# Shaping a nanobody against ribonuclease VapC

The surface this nanobody covers on ribonuclease VapC, from Acidobacteriota, spans helices, loops and short stretches of strand. It mixes hydrophobic side chains with charged ones, many of them acidic.

Target sequence: MKRAYFDASAIAKLIREEPESLALVEFLEDPMEAVTSGLSEVEVPRALRRYGIEAGDVAEALRGFVVVSIDADIRARASALEPPAMRSLDALHLATAMAIGTDGLQIVTYDDRLAAAARAHGLVVAQPGKVPA

Starting nanobody (VHH, 119 residues): QVQLVESGGGLVQAGGSLRLSCAASGSNLNSIISGWYRQAPGKQRELVATILIKDSPLYADSVKGRFTISRDNAKNTVYLQMNSLKPEDTAVYYCRHLRKETYGNAVYWGQGTQVTVSS

A model of the two together, with the target as the first chain:
Amino acid sequence: MKRAYFDASAIAKLIREEPESLALVEFLEDPMEAVTSGLSEVEVPRALRRYGIEAGDVAEALRGFVVVSIDADIRARASALEPPAMRSLDALHLATAMAIGTDGLQIVTYDDRLAAAARAHGLVVAQPGKVPA
Amino acid sequence: QVQLVESGGGLVQAGGSLRLSCAASGSNLNSIISGWYRQAPGKQRELVATILIKDSPLYADSVKGRFTISRDNAKNTVYLQMNSLKPEDTAVYYCRHLRKETYGNAVYWGQGTQVTVSS
């Protein structure tokens, strides 16, 4: 079974219409284990609040994901990730993705910094529907 | 297990309308994303319309303005209202649900309903 790690930028596109939402839905045509961090339980509601999307609606969306807690191992991994300039939330997302095992894993994110960091660490990034700059 | 049953297809003249229904059998279908796909003879299956978690609809450009997707959670049913039908809309229409399972997500497909639009 395929596995994919989604950050908040990707999950939000499954809740509210954005230019990439249609392609992201098509990406989910095949069954997969969809994984995210406990950070998304904070980031997604905050990002969508101004659009009138309630926290309960976001919580329902996240039930479709395996939500991984930020435990001591993940915190230690995130604190050590190169480069030192990486933002802490990006480090936590990346550390979580690496902790669940990278074999056959795709990182689904539309955040350019997280995408670049993931690629620099040898991870496969998917950005369905994103038009190259 | 969950079964999806499409209905409402048929033969219609160009400019006409049809309303497709997709009902889930059994208990509540905890669908995250629901949608309609179509496949014409000799062509790849394509997404027609989908409804996101907050009932936000998305449409393929070819049907935008003519088709309307909706959902009735009380009836566990997803609808596709198809207006101003064209011969190019002729296809087998399939409903699809992305559903939460205990160990991740599962995708369910209906068996399809034929829509034929004559000129």
């Amino acid at each position: 079974m395929k596995r994919a790690y989604f950050d908040a930028s990707a999950i939000a596109k499954l809740i509210r219409e954005e230019p990439e939402s249609l392609a992201l839905v098509e990406f989910l045509e095949d069954p997969m284990e969809a994984v995210t961090s406990g950070l998304s339980e904070v980031e997604v509601p905050r990002a969508l609040r101004r659009y009138g999307i309630e926290a309960g609606d976001v919580a329902e969306a996240l039930r479709g994901f395996v939500v991984v807690s930020i435990d001591a191992d993940i915190r230690a991994r995130a604190s050590a990730l190169e480069p030192p300039a990486m933002r802490s939330l990006d480090a936590l997302h990346l550390a979580t993705a690496m902790a669940i095992g990278t074999d056959g894993l795709q990182i689904v994110t539309y955040d350019d910094r997280l995408a670049a960091a993931a690629r620099a660490h040898g991870l496969v990034v998917a950005q369905p529907g994103k038009v190259p700059a | 297990q969950v079964q999806l049953v499409e209905s409402g297809g048929g033969l219609v003249q160009a400019g006409g309308s049809l309303r497709l229904s997709c009902a889930a059998s059994g208990s509540n279908l905890n669908s995250i994303i629901s949608g309609w796909y179509r496949q014409a003879p000799g062509k790849q299956r394509e997404l027609v319309a989908t409804i996101l978690i907050k009932d936000s609809p998305l449409y393929a450009d070819s049907v935008k303005g003519r088709f309307t997707i909706s959902r009735d959670n009380a009836k566990n049913t997803v609808y596709l209202q198809m207006n101003s039908l064209k011969p190019e809309d002729t296809a087998v229409y399939y409903c699809r649900h992305l559903r939460k399972e205990t160990y991740g997500n599962a995708v369910y497909w209906g068996q399809g309903t034929q829509v034929t639009v004559s000129s």

All structures and effects on binding here are computed predictions, not measurements. Numbering runs sequentially along each chain, not by an antibody scheme, and residues belong to the binder unless marked as the target's. Each round edits the best design so far and is judged against it.

## Round 1

Are Y to W at position 59 and K to P at position 100 together predicted to raise affinity?

No, predicted affinity is about the same, so the starting design stays. In CDR2, W59 only grazes target L22, as tyrosine did. In CDR3, P100 keeps lysine's contact with target G64 but loses target R63. Elsewhere, I32 leaves target G64 and R96 gains a salt bridge to target E29, so gains and losses may cancel.

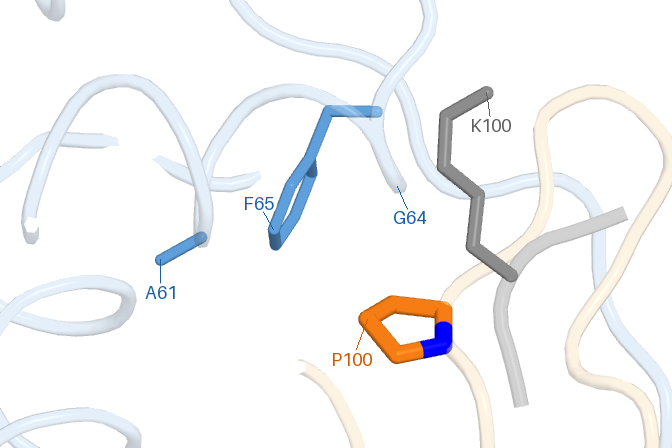
K to P at position 100 near target A61, G64 and F65, with the old binder laid onto the new pose (old side chain gray, new orange, target residues blue). Only one of the repeated predictions is pictured each time, with dashes for its possible hydrogen bonds; a bond that most other predictions lack is treated as absent in the text.

## Round 2

Do L to G at position 52 and Y to G at position 59 weaken or strengthen the modelled grip?

They weaken it, and both are dropped. L52 lay against target L14, while Y59 was marginal. The variant cannot be placed reliably, so its contacts are unknown. Two glycines plausibly remove hydrophobic packing and loosen CDR2.

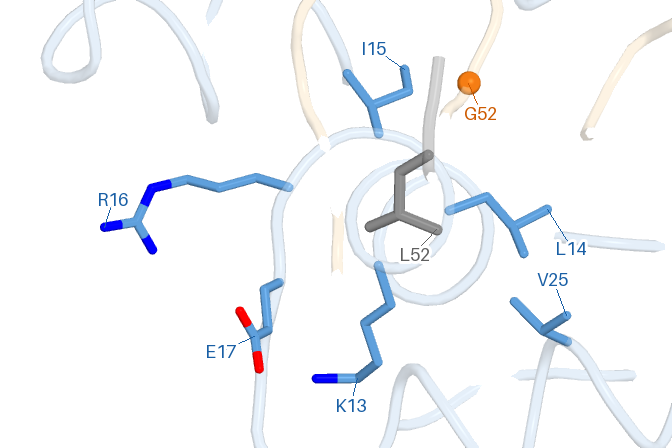
L to G at position 52, beside target K13 through E17 and V25.

## Round 3

Is predicted binding impaired by K to R at position 100?

No, it is essentially preserved, and the starting design remains. Arginine keeps the positive charge and the contact with target G64, though not the one with target R63. It finds no new partner here.

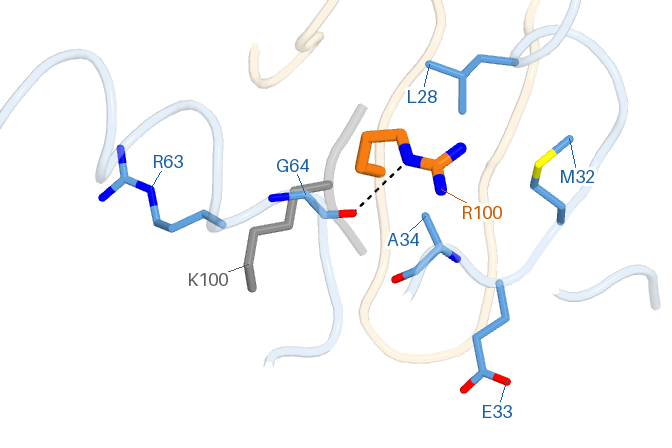
K to R at position 100, with target L28, M32, R63 and G64.

## Round 4

Are I to S at position 32 and I to L at position 33 together beneficial, detrimental or neutral?

The prediction is roughly neutral, and neither CDR1 swap is kept. The smaller S32 loses isoleucine's contact with target G64. Position 33 trades packing on target V25 for glancing contact with target L14 and L28, while L52 picks up target E17, perhaps in compensation.

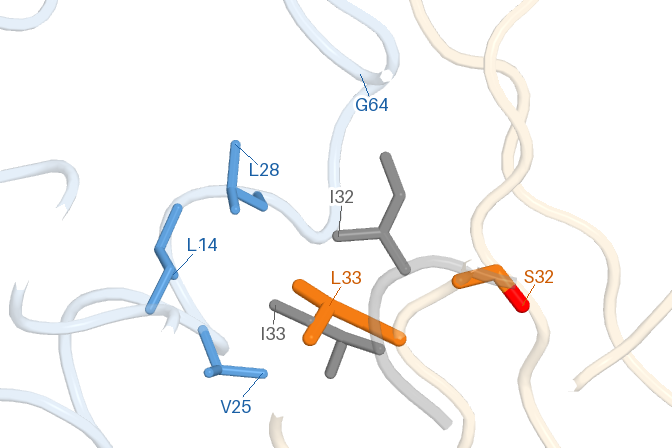
I to S at position 32 and I to L at position 33, with target L14, V25, L28 and G64.

## Round 5

What happens to binding with K to L at position 54 and K to R at position 100?

Predicted binding increases, and both swaps carry forward. In CDR2, K54 formed a salt bridge with target D57. Leucine gives that up but lies against target I15 and D57. R100 hydrogen-bonds to the backbone of target A61, binder I53 gains a backbone-to-backbone hydrogen bond with target L14, and R96 forms a salt bridge with target E29. Since R100 alone was neutral, leucine's hydrophobic packing probably matters, alone or in concert with it.

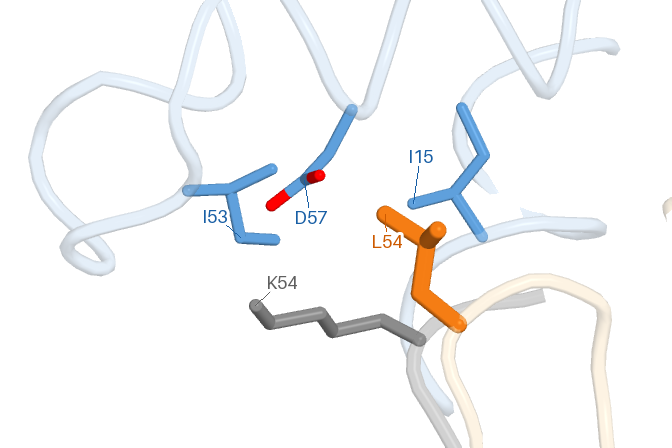
K to L at position 54, with target I15, I53 and D57.

## Round 6

Do S to N at position 56 and L to F at position 58 bring a gain in computed affinity?

No, it falls sharply, and both are discarded. S56 hydrogen-bonded to the backbone of target E17, and L58 nestled among target E17, S21 and L22. No dependable arrangement emerges for the variant. Larger side chains may crowd this patch, but neither swap can be singled out.

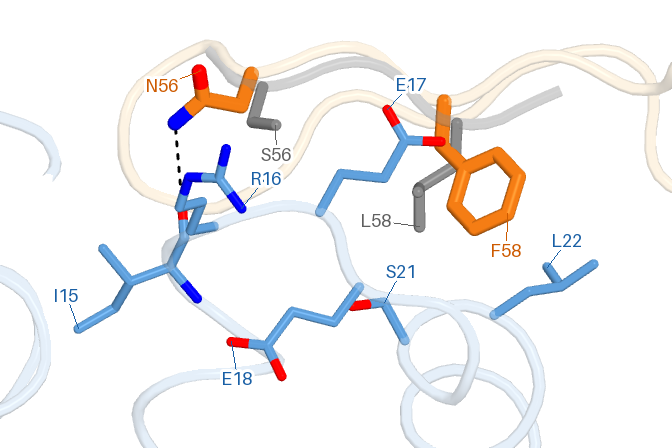
S to N at position 56 and L to F at position 58, near target E17, S21 and L22.

## Round 7

Does S to E at position 56 loosen or tighten the predicted grip?

It tightens it, and E56 is kept. Glutamate retains the hydrogen bond to the backbone of target E17 and adds packing against target R16 and E17. Its longer reach, next to a positive arginine, seems to outweigh the nearby like charge of target E17.

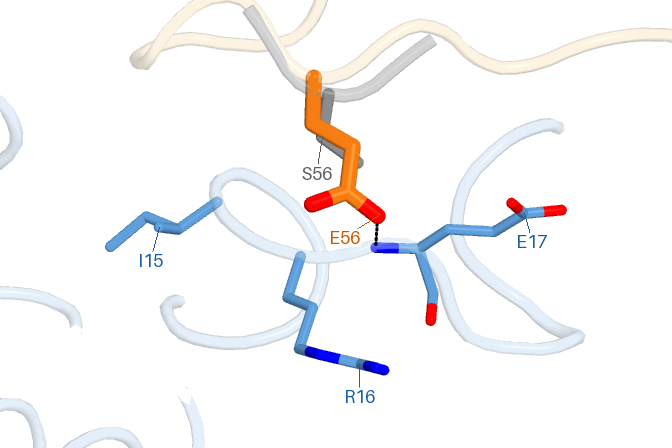
S to E at position 56, with target I15, R16 and E17.

## Round 8

Is modelled binding impaired by L to H at position 54 and E to I at position 101?

Yes, severely, so neither stays. L54 touched target I15, D57 and A61. The more polar histidine contacts target I53 and hydrogen-bonds to target D57, but leaves target I15 and A61. Binder I53 also loses its hold on target L14, and E56 its hydrogen bond to target E17. Position 101 only skims target G64 either way, making histidine the likelier cause.

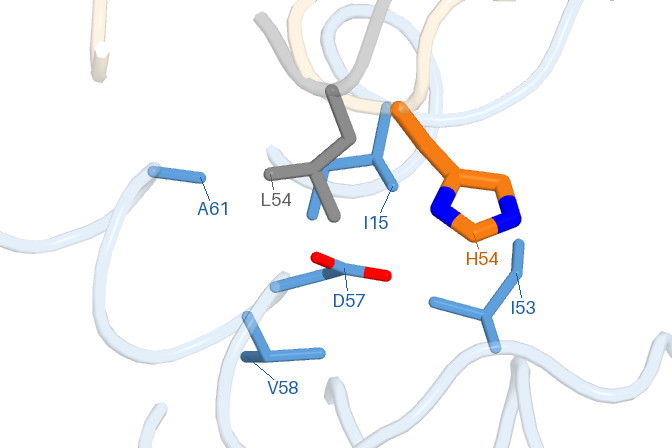
L to H at position 54, with target I15, I53, D57 and A61.

## Round 9

Which label fits L to Y at position 58 with R to N at position 96: beneficial, detrimental or neutral?

The pair is predicted to be strongly detrimental and is dropped. L58 fitted against target E17, S21 and L22, and R96 formed a salt bridge with target E29. The new complex is too uncertain to read. Tyrosine's bulk, the lost positive charge or both could be responsible.

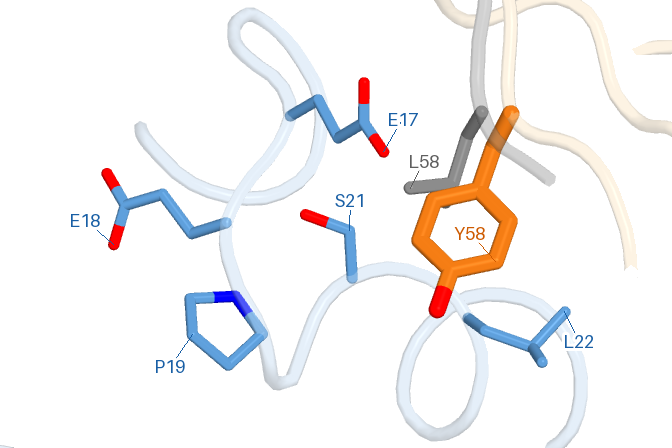
L to Y at position 58, near target E17, S21 and L22.

## Round 10

How does binding respond to I to L at position 33 alone?

Computed binding increases, and L33 joins the best design so far. Isoleucine rested on target V25. Leucine only brushes target L28, while T50 gains contact with target V25. These contacts hardly explain the gain. The neutral result in round 4 may reflect the accompanying serine or the different background.

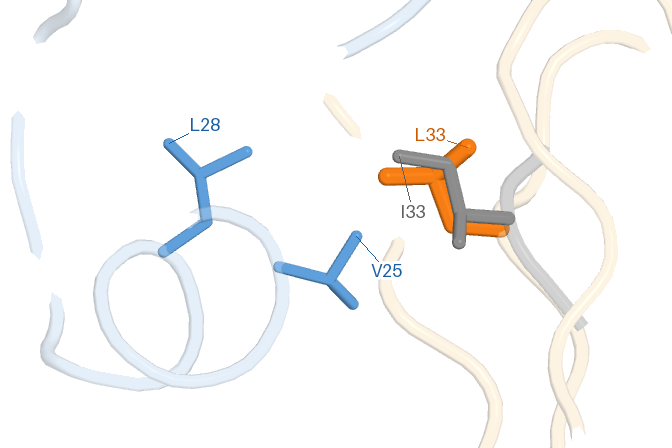
I to L at position 33, with target V25 and L28.

## Round 11

Are Y to T at position 103 and G to I at position 104 expected to improve affinity?

Yes, predicted affinity improves, and both are retained. The old CDR3 residues scarcely reached the target. Now T103 meets target E33 and V66, and I104 covers target M1, M32 and E33. These branched side chains plausibly suit the exposed methionines and valine, though their shares cannot be separated. R100 also gains target V66 and a hydrogen bond to the backbone of target F65, while framework R45 pairs with target E29.

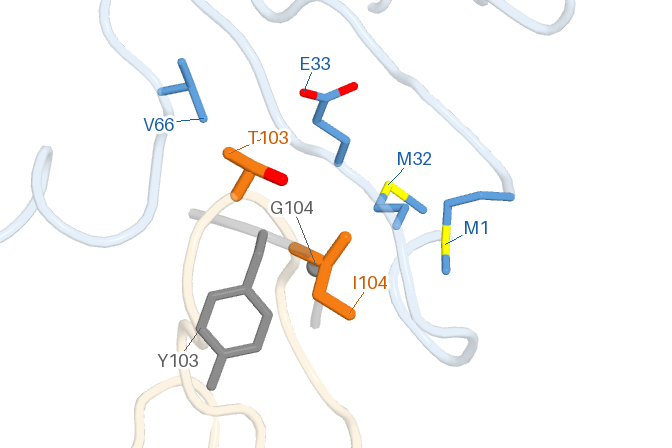
Y to T at position 103 and G to I at position 104, with target M1, M32, E33 and V66.

## Round 12

Is the modelled grip weaker or stronger after L to I at position 52 and L to A at position 54?

It is much weaker, so both leucines stay. I52 keeps target L14 and R16 but loses target I15. A54 barely reaches target I15 and D57 and loses target A61. Some contacts appear elsewhere, but L47, R96 and R100 each lose a hydrogen bond. Both swaps thin the packing around target I15, a plausible shared cause.

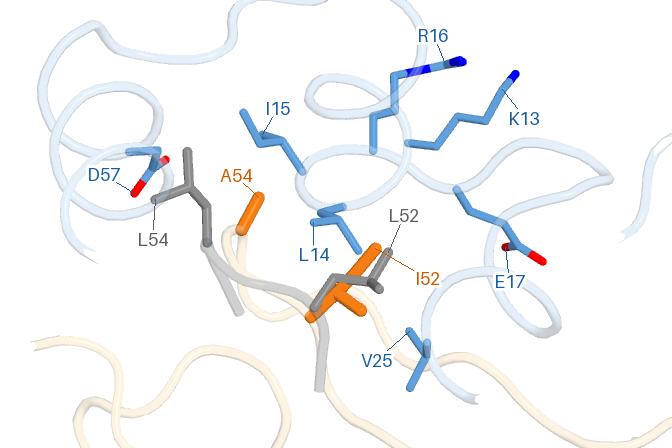
L to I at position 52 and L to A at position 54, with target L14, I15, R16 and D57.

## Round 13

Does L to F at position 54 impair predicted binding?

Yes, it does, and L54 remains. Phenylalanine keeps target I15 and A61 and exchanges target D57 for target A55 and E60. CDR1 gains contacts with target R63, while T103 loses target E33. The contacts give no clear reason, though the larger ring may shift how the binder sits.

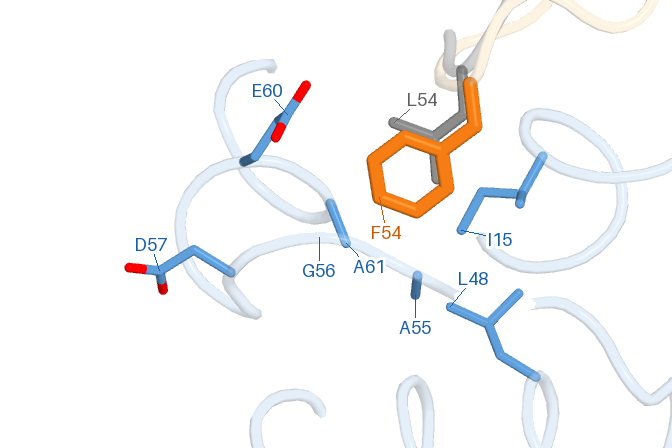
L to F at position 54, with target I15, A55, D57, E60 and A61.

## Round 14

Do L to Y at position 52 and R to N at position 100 count as beneficial, detrimental or neutral?

They are computed to be highly detrimental, and neither is adopted. L52 covered target L14, I15 and R16, and R100 hydrogen-bonded to the backbone of target R63 and F65. The variant has no trustworthy placement. Tyrosine may be too bulky, or asparagine too short.

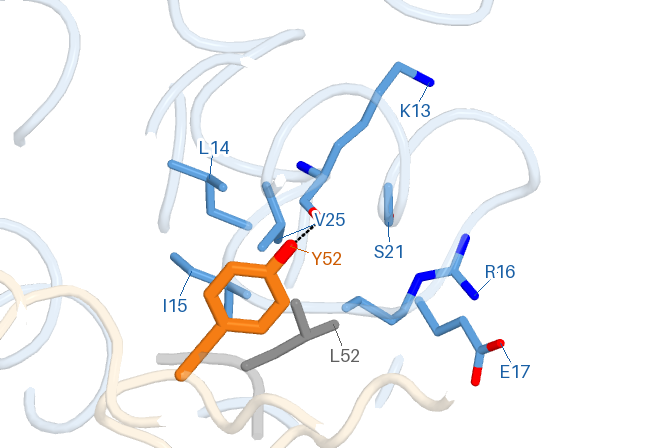
L to Y at position 52, beside target K13 through E17, S21 and V25.

## Round 15

What becomes of binding with T to G at position 102 and A to Y at position 106?

Predicted binding increases, and both are kept. Position 102 has no stable contact before or after. Y106 reaches target P31, which alanine did not, and aromatic rings often stack well on proline. That may explain the gain, although glycine could help the loop bend. CDR1 gains contacts with target V25, R63 and G64, while R45, L54 and E56 give up some contact with acidic target residues.

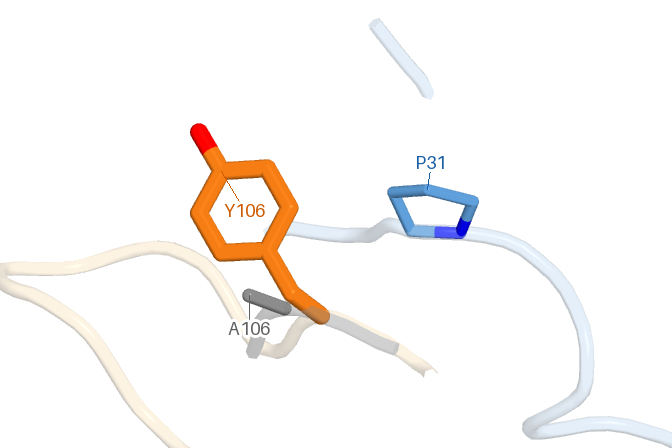
A to Y at position 106, with target P31.

## What this target wants

The round 15 design is the best overall. It is predicted to bind far better than the start, with a confidently modelled interface.

Final sequence: QVQLVESGGGLVQAGGSLRLSCAASGSNLNSILSGWYRQAPGKQRELVATILILDEPLYADSVKGRFTISRDNAKNTVYLQMNSLKPEDTAVYYCRHLRREGTINYVYWGQGTQVTVSS

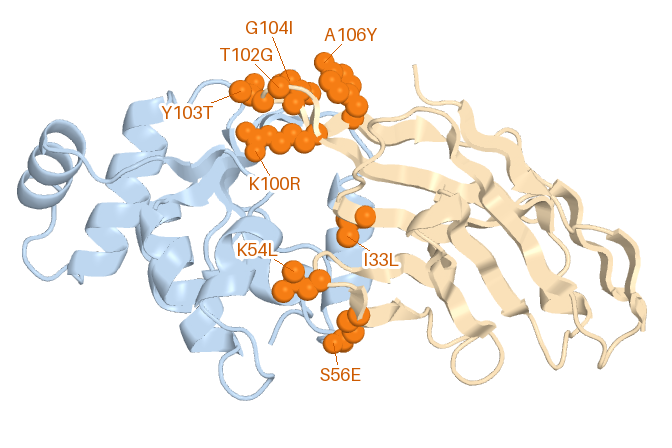
The whole final complex, target pale blue and binder pale orange, with side chains that differ from the start as orange spheres.

In CDR2, the predictions favor leucines at positions 52 and 54 around target I15, with binder I53 bonded to the backbone of target L14. They also favor leucine at 58 against target S21 and L22, and glutamate at 56, which ends up in a salt bridge with target R16. Nearby, L33, L47 and T50 cover target V25, and Y37 hydrogen-bonds to target E29.

In CDR3, the favored design has a long hydrogen-bond donor, R100, reaching the backbone of target R63 and F65. Branched T103 and I104 lie on the target's V66 and methionines, and aromatic Y106 lies on target P31.

The predictions disfavor replacing the CDR2 leucines with aromatic, much smaller or differently branched residues. Only phenylalanine at 54 shows this in isolation, while the other warnings, like those against asparagine at 56, 96 or 100, come from paired swaps. Overall, the predictions favor keeping medium-sized hydrophobic side chains in CDR2 and adding packing through CDR3.